# Minibinder design against a Nocardia DUF4254 domain-containing protein

The starting design is a 76-residue minibinder that lays its second helix across a largely helical surface of the target, a DUF4254 domain-containing protein from Nocardia. All structures and effects on binding described here come from computation, not from experiment.

Target sequence: MNNTCPDPYPLPGKDLLLAACRGMPMLDPTHPMLDAAAELAKVHETREVTATCDGVKLALRRMELIRVIDEWIAQVAPPPFPAATLHTETVGQIVDRLAQLTNQTFIALAHAPADLYQDSWARLWDLASGYQDLIDELHNRTRRLPSTFLDLW

Starting design: ALQFLEDKFSPDQRRVILQAAWFVQLYYGGAPEEVMKREFLKAVELFAEANGVDLDLSSLTDEIVDRIVRIISRPN

This is the structural model for those sequences.
Amino acid sequence: MNNTCPDPYPLPGKDLLLAACRGMPMLDPTHPMLDAAAELAKVHETREVTATCDGVKLALRRMELIRVIDEWIAQVAPPPFPAATLHTETVGQIVDRLAQLTNQTFIALAHAPADLYQDSWARLWDLASGYQDLIDELHNRTRRLPSTFLDLW
Amino acid sequence: ALQFLEDKFSPDQRRVILQAAWFVQLYYGGAPEEVMKREFLKAVELFAEANGVDLDLSSLTDEIVDRIVRIISRPN
Repeated sequence: MNNTCPDPYPLPGKDLLLAACRGMPMLDPTHPMLDAAAELAKVHETREVTATCDGVKLALRRMELIRVIDEWIAQVAPPPFPAATLHTETVGQIVDRLAQLTNQTFIALAHAPADLYQDSWARLWDLASGYQDLIDELHNRTRRLPSTFLDLW
Repeated sequence: ALQFLEDKFSPDQRRVILQAAWFVQLYYGGAPEEVMKREFLKAVELFAEANGVDLDLSSLTDEIVDRIVRIISRPN
């Protein structure tokens, strides 16, 4: 009876996050973080097809989605122990990079040679594994997150 | 990696096939190839329906499926 059930805490594992980034059907379509990740992936996909450099609206939406993730994490993550190690990025920043790399890996699947695809997949998987390690350590209170650059107050 | 699909499938059909391939690599990478083939065909059917894309599974010949599964297989 050491841990209760595995997650009312709400941080999705890497597999669900990556599936959301690809727009796959999801069993929990109302999850705030999965919804934000899916929209981030669409933002990155739209940036790839925009012919101009005009991405101000897309950049602002990207920043808002990162903030949405970080605000949700702040509400649900347990407070860290005093000795917890400071992490270098926020969860929203990591999800943003996962969404971007997911889009790049999907483009490689469609258009790049197989070895370049496999390299891109390996980098995506490494980042996703790092995300999984981070959320595990947030859960056990041994890691703490930096202030976001979007936290203006 | 899957450019060879361009001659046989519409853009919408290709998107479904690419999503299914990516899904199988995510959840079944490292499984035996027979399992990956089965799950790939199931995923194509699911994503085609979810996206409203008409895609006849018989057009995914064994040769096409084998090529896709070999590309998305990963060592564990």

On helix 2, binder W22 lies among target L18, R22, M24, T102, F106, L109 and W121. Binder L18, F23, Q25 and L26 make contacts around it, and binder R15 forms a salt bridge with target E45. The binder's first two residues hydrogen bond, backbone to backbone, with the stretch around target L109. Binder F47 on helix 3 covers target M24 and P25, while the backbone of binder I71 on helix 4 bonds to target Q118.

Mutations always refer to the binder. Each trial is compared with the parent sequence, meaning the best design up to that point.

## 1. Q19N

Binder Q19, on helix 2, only grazes target M24 and F106. It would seem that Q19N leaves predicted affinity for the target much higher, and the variant becomes the parent sequence.

N19 hydrogen bonds to target R22 and rests against M24. Asparagine keeps the amide of glutamine on a side chain one carbon shorter, which probably places it well for the arginine and leaves less flexibility to lose on binding.

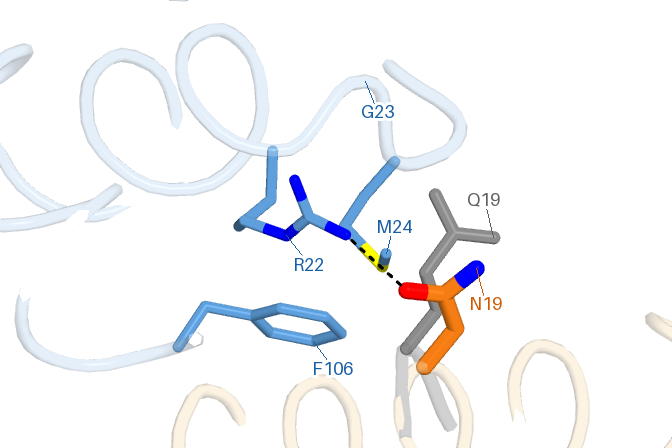
Q19N beside target R22, M24 and F106, with the old side chain in gray, the new one in orange and target residues in blue. Each close-up shows one of several predicted models, with close polar atoms joined by dashes; the description keeps to bonds found in a majority of the models.

## 2. Q25Y/L26V

Binder Q25 lies against target W121, and its neighbor L26 contacts target L18, A19 and W121. Here Q25Y/L26V lowers predicted binding sharply, so the parent sequence stays.

The variant cannot be placed on the target with confidence, leaving no contacts to interpret. Tyrosine may be too bulky at 25, or the shorter, β-branched valine may underfill the space at 26. This trial cannot separate the two.

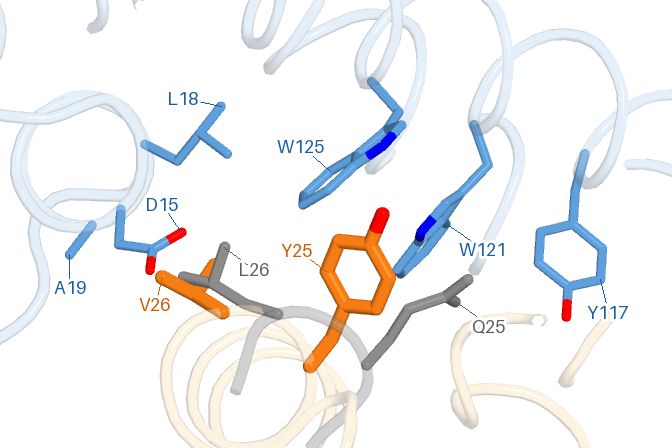
Q25Y and L26V with target L18, A19, Y117 and W121.

## 3. Q25H

The binder is changed by Q25H, replacing the glutamine that leans on target W121. What follows for modelled binding is essentially no net effect, and the mutation is not kept.

H25 touches both target Y117 and W121 and hydrogen bonds to Y117. Histidine can donate and accept hydrogen bonds much as glutamine does, so it may simply be an equivalent occupant despite the added contacts.

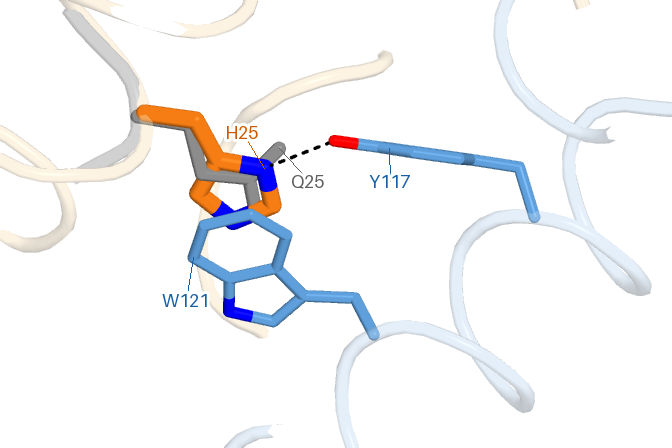
Q25H next to target Y117 and W121.

## 4. Q25F

Phenylalanine now takes the place of binder Q25 against target W121. It would seem that Q25F leaves predicted affinity much lower, and the parent sequence is unchanged.

F25 still meets W121. Elsewhere, binder I71 loses target A114 and binder R74 gains target W125, suggesting a shift at the binder's C-terminal end. Since histidine is tolerated, a ring as such is unlikely to be the problem. The greater size of phenylalanine or its inability to hydrogen bond is more plausible.

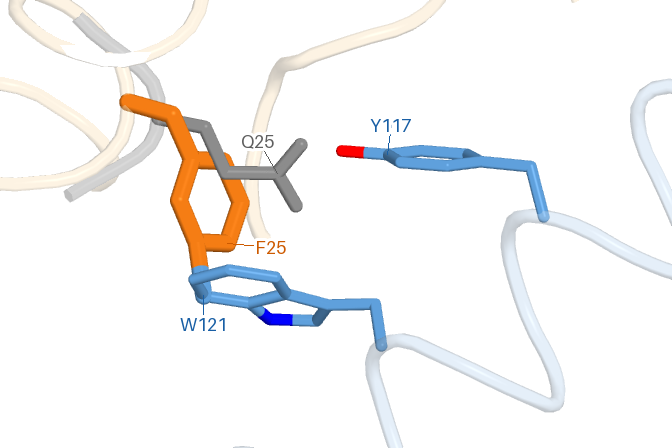
Q25F with target Y117 and W121.

## 5. L18G/F23T/N76R

Binder L18 sits against target F106, L109 and A110, and binder F23 against target M24. The terminal N76 hydrogen bonds to target W121 and contacts both it and W125. Here L18G/F23T/N76R lowers computed binding, and the variant is dropped.

G18 hardly reaches F106 and L109, T23 keeps M24, and R76 finds no stable partner. Binder N19 loses target M24 and binder W22 loses target F106, although binder R15 gains a salt bridge to target E45. Lost hydrophobic packing and the poor helix propensity of glycine could explain the decline, as could the detached C-terminus.

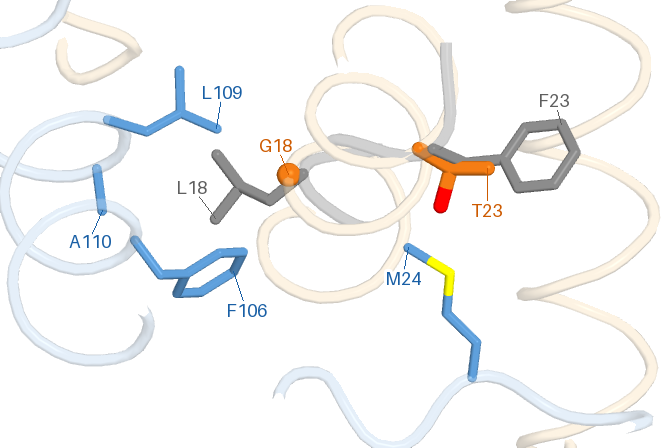
L18G and F23T with target M24, F106, L109 and A110.

## 6. A21L

The binder is changed by A21L, at a helix 2 alanine that just brushes target L109. What follows for predicted binding is severe impairment, so A21 stays.

The leucine does pack against L109, and binder I72 gains target Y117. However, binder A1 loses its backbone hydrogen bonds to target A108 and L109, along with its packing against L109. The larger side chain probably crowds the N-terminus out of position, costing more than its own contact is worth.

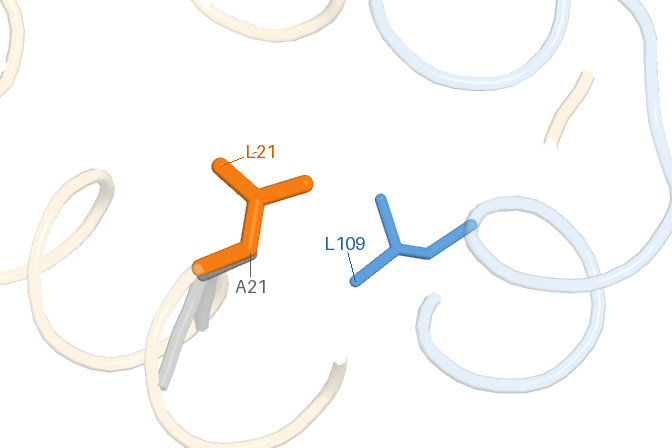
A21L beside target L109.

## 7. E6S/N19V/W22L

Binder E6, on helix 1, has marginal contact with target H111. Binder N19 bonds to target R22 and touches M24, while binder W22 is surrounded by target R22, T102, T105, F106, W121 and L124. It would seem that E6S/N19V/W22L leaves modelled affinity far lower, and none of the three is retained.

S6 has no lasting contact, and V19 cannot make the side-chain hydrogen bond to R22. L22 picks up target L109 and Y117 but no longer reaches T102, T105 or L124. Binder A1 and L26 also lose some packing. The missing hydrogen bond and a less well filled pocket are both plausible causes.

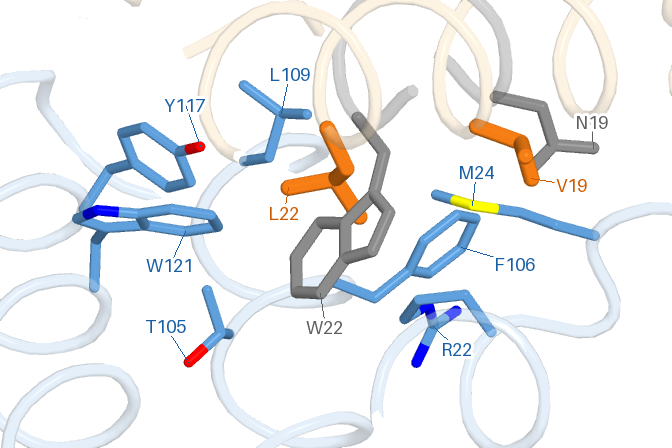
N19V and W22L with target R22, M24, F106, L109, Y117 and W121.

## 8. L2F/Q3H

Binder L2 rests on target L109 and shares a backbone hydrogen bond with it, while the backbone of binder Q3 bonds to that of target A110. Here L2F/Q3H greatly lowers predicted binding, and the parent sequence stands.

F2 keeps the L109 contacts and adds a backbone bond to A110, which H3 now only skims. The bulkier residues may sit awkwardly in this segment, but such modest contact changes do not explain so large a loss.

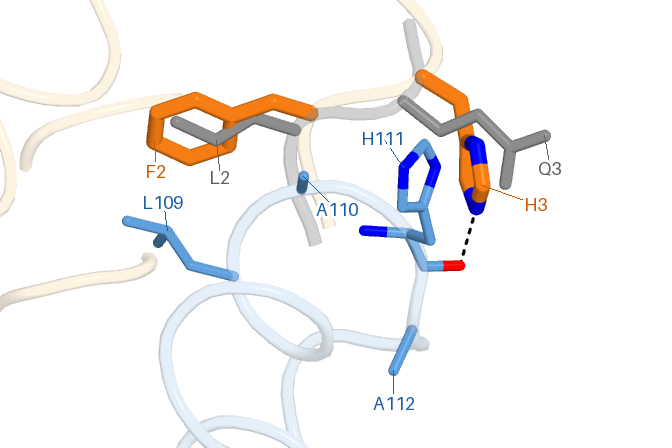
L2F and Q3H near target L109, A110, H111 and A112.

## 9. W22F/I72V

The binder is changed by W22F/I72V. Binder W22 occupies the pocket lined by target R22, T102, T105, F106, W121 and L124, and binder I72 on helix 4 lightly touches target Y117. What follows for predicted binding is enhancement, and both mutations enter the parent sequence.

F22 contacts target R22, M24, W121 and L124, and V72 settles against Y117. Binder N19 trades target M24 for F106, and binder A1 loses its packing against target L109. Slightly smaller side chains may let the surfaces seat better while keeping an aromatic ring in the pocket, though neither mutation can be credited alone.

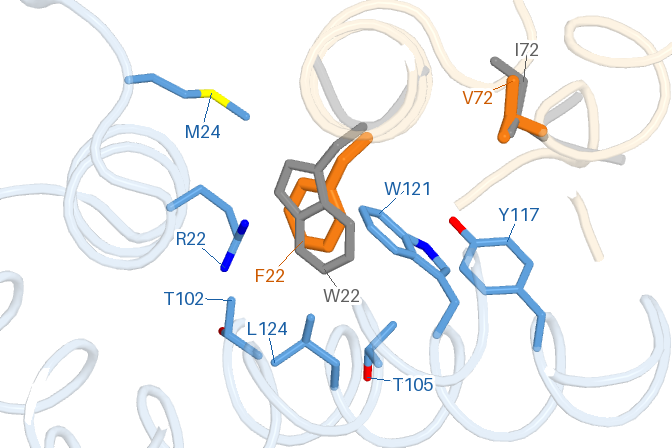
W22F and I72V with target R22, M24, Y117, W121 and L124.

## 10. Q25H

In the current parent sequence, binder Q25 hydrogen bonds to target Y117 and lies against both Y117 and W121. It would seem that Q25H leaves computed affinity about where it was, and it is not adopted.

H25 preserves those contacts and adds a hydrogen bond to W121. As in trial 3, the two polar residues appear interchangeable, and an extra modelled bond need not bring a gain.

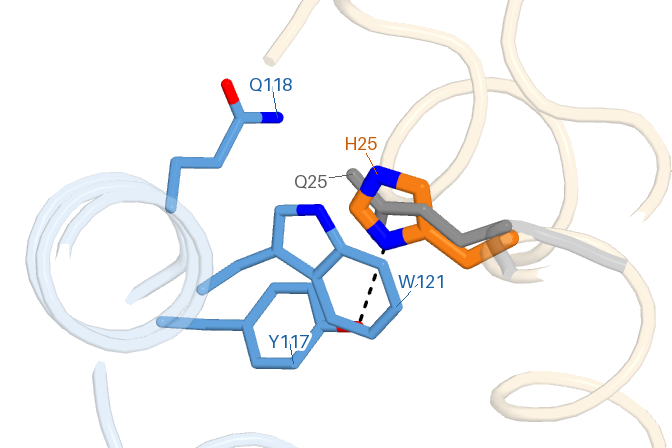
Q25H with target Y117, Q118 and W121.

## 11. F47Q

Binder F47 reaches from helix 3 to the target loop residues M24 and P25. Here F47Q keeps predicted binding roughly steady, and the parent sequence retains F47.

Q47 makes only faint contact with M24. Giving up the aromatic packing at so little cost suggests that this contact is peripheral.

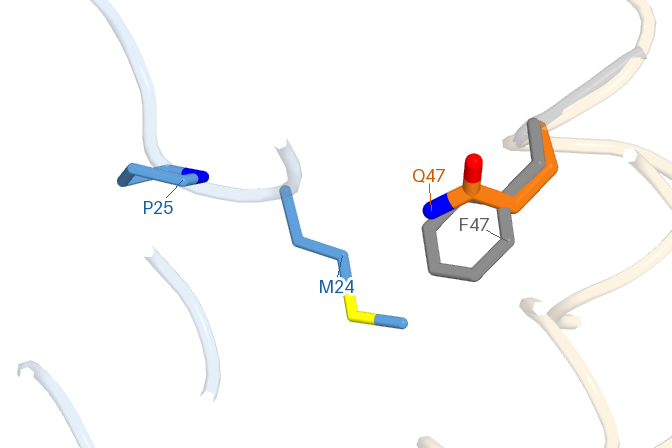
F47Q beside target M24 and P25.

## 12. Q3H/F22L/N76W

The binder is changed by Q3H/F22L/N76W. Binder Q3 has a backbone bond to target A110, binder F22 contacts target R22, M24, W121 and L124, and binder N76 bonds to target W121 while also touching W125. What follows for modelled binding is heavy impairment, and the variant is set aside.

H3 keeps the backbone bond. L22 loses M24 and L124 and meets target F106, L109 and Y117, much as in trial 7. W76 lies against target W121, A122 and W125 without the hydrogen bond, and binder A1 loses its bond to target A108. Leucine may be a poor substitute for the ring at 22, but it is never tested alone.

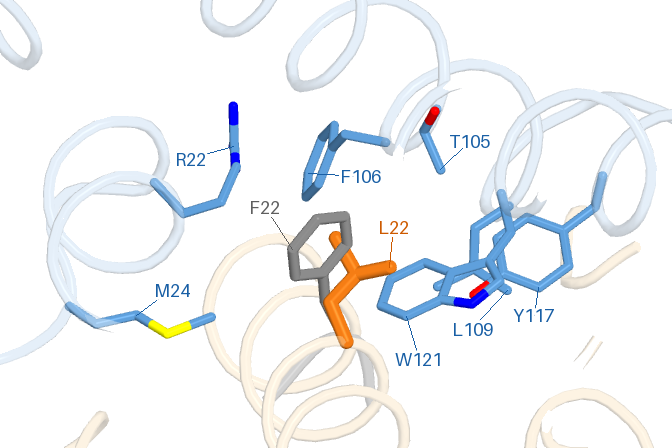
F22L among target R22, M24, F106, L109, Y117 and W121.

## 13. R15K/F22R/N76L

Binder R15 pairs with target E45, binder F22 fills the pocket beside target W121 and L124, and binder N76 hydrogen bonds to target W121. It would seem that R15K/F22R/N76L leaves predicted affinity far lower, so nothing is carried forward.

No reliable binding pose emerges. One likely problem is that F22R puts a positive charge into a mostly nonpolar pocket, next to the target's own R22. Lysine at 15 and the removal of the amide at 76 may also contribute.

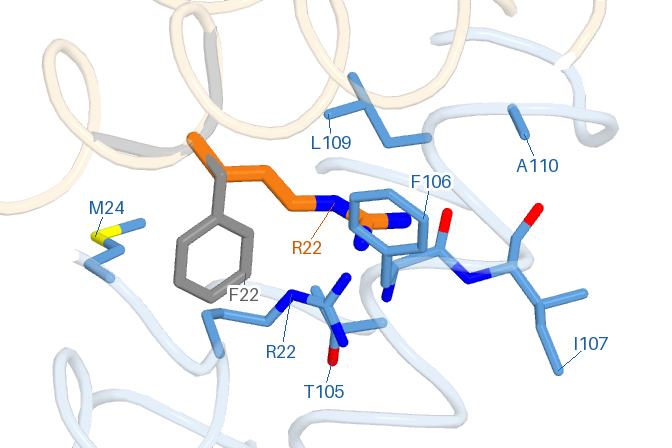
F22R, laid onto the earlier design's pose, with target R22, M24, F106 and L109.

## 14. Q25H/Y27F/R74S

Binder Q25 bonds to target Y117 and rests on it and W121. Binder Y27 lies against target D15, and binder R74, in the C-terminal loop, against target Q118. Here Q25H/Y27F/R74S raises predicted binding, and the variant becomes the parent sequence.

H25 hydrogen bonds to both Y117 and W121. F27 keeps D15 and adds target A19, while S74 leaves Q118 and just grazes W121. Q25H alone makes little difference on this background (trial 10), so the gain probably involves the other mutations. Removing the tyrosine hydroxyl may let the ring sit closer, and serine may spare the cost of ordering a long, charged side chain.

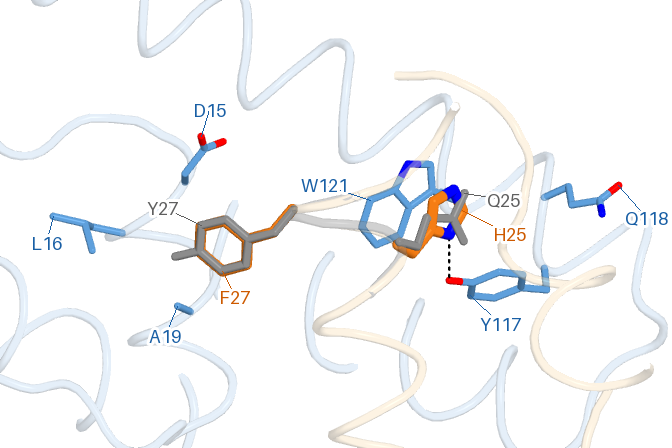
Q25H and Y27F with target D15, A19, Y117 and W121.

## 15. L2M/N19Y/L26G

The binder is changed by L2M/N19Y/L26G. Binder L2 bonds to and rests on target L109, binder N19 bonds to target R22 and touches F106, and binder L26 sits among target L18, A19, W121 and W125. What follows for computed binding is major impairment, and the parent sequence is kept.

M2 reproduces the contacts of leucine. Y19 retains F106 but not the bond to R22, and G26 leaves its hydrophobic site nearly empty. Binder F22 shifts from target M24 and L124 toward T105, F106 and L109, and binder Q3 loses its backbone bond to target A110. The changes at 19 and 26 are the likelier causes, although neither is isolated.

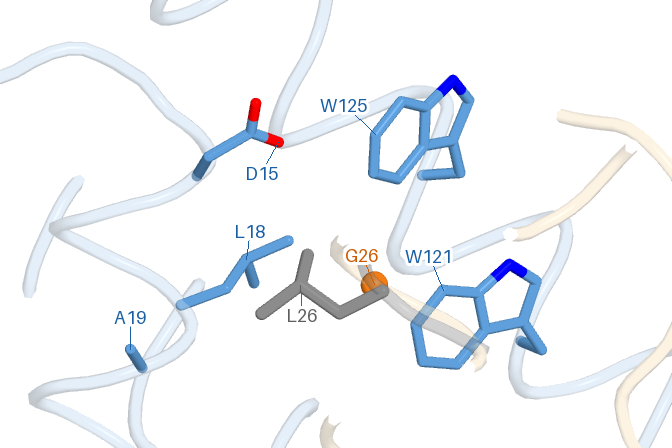
L26G with target D15, L18, A19, W121 and W125.

## 16. A21I/F47Y

Binder A21 makes slight contact with target L109, and binder F47 covers target M24 and P25. It would seem that A21I/F47Y leaves predicted affinity lower, and neither mutation is taken up.

Y47 keeps both contacts, and I21 presses against L109. Binder F27 gains target M24 as binder F22 loses it. Binder A1 again loses its backbone bonds to target A108 and L109, as with A21L, which points to crowding at 21 as the probable cause.

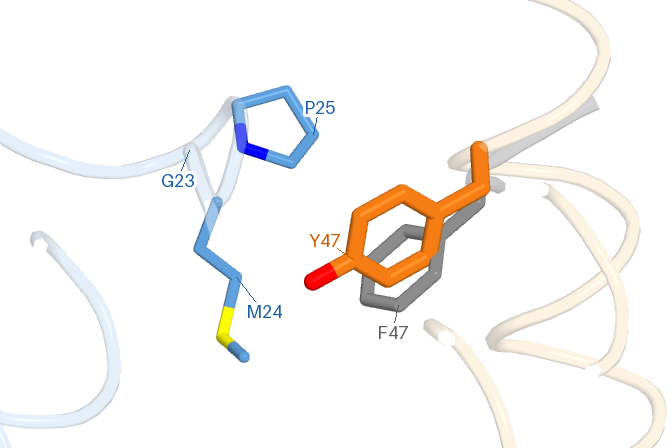
F47Y next to target G23, M24 and P25.

## What this target wants from a binder

The best design is the one from trial 14, carrying Q19N/W22F/Q25H/Y27F/I72V/R74S. It is predicted to bind far better than the starting design, and its interface is modelled with confidence.

Final design: ALQFLEDKFSPDQRRVILNAAFFVHLFYGGAPEEVMKREFLKAVELFAEANGVDLDLSSLTDEIVDRIVRIVSSPN

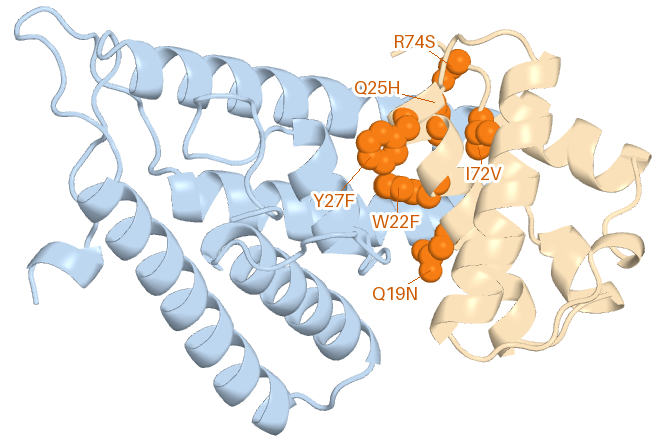
The whole final complex, with the target in pale blue, the binder in pale orange and side chains that differ from the start as orange spheres.

The predictions favor an interface carried by binder helix 2. The clearest single gain is asparagine at 19, hydrogen bonded to target R22. Position 22 suits an aromatic ring against target W121 and L124, with phenylalanine in the best design. Position 25 accepts glutamine or histidine beside target Y117 and W121, but not phenylalanine. Leucines at 18 and 26 cover the neighboring hydrophobic patches, although the evidence for them comes from combined mutations.

The predictions also favor alanine at 21, which appears to leave room for the binder's N-terminal backbone to bond along target A108 to A112. The best design keeps binder R15 paired with target E45 and binder N76 bonded to target W121. Binder F27, V72 and S74 each arrive as part of a favorable combination, while position 47 tolerates glutamine.

The changes to avoid, on these predictions, are added bulk at 21 and large six-membered rings at 25. Variants that shrink 18 or 26, remove the amide at 19, put leucine or arginine at 22, or combine F2 with H3 also fare poorly, though the responsibility in those cases may be shared.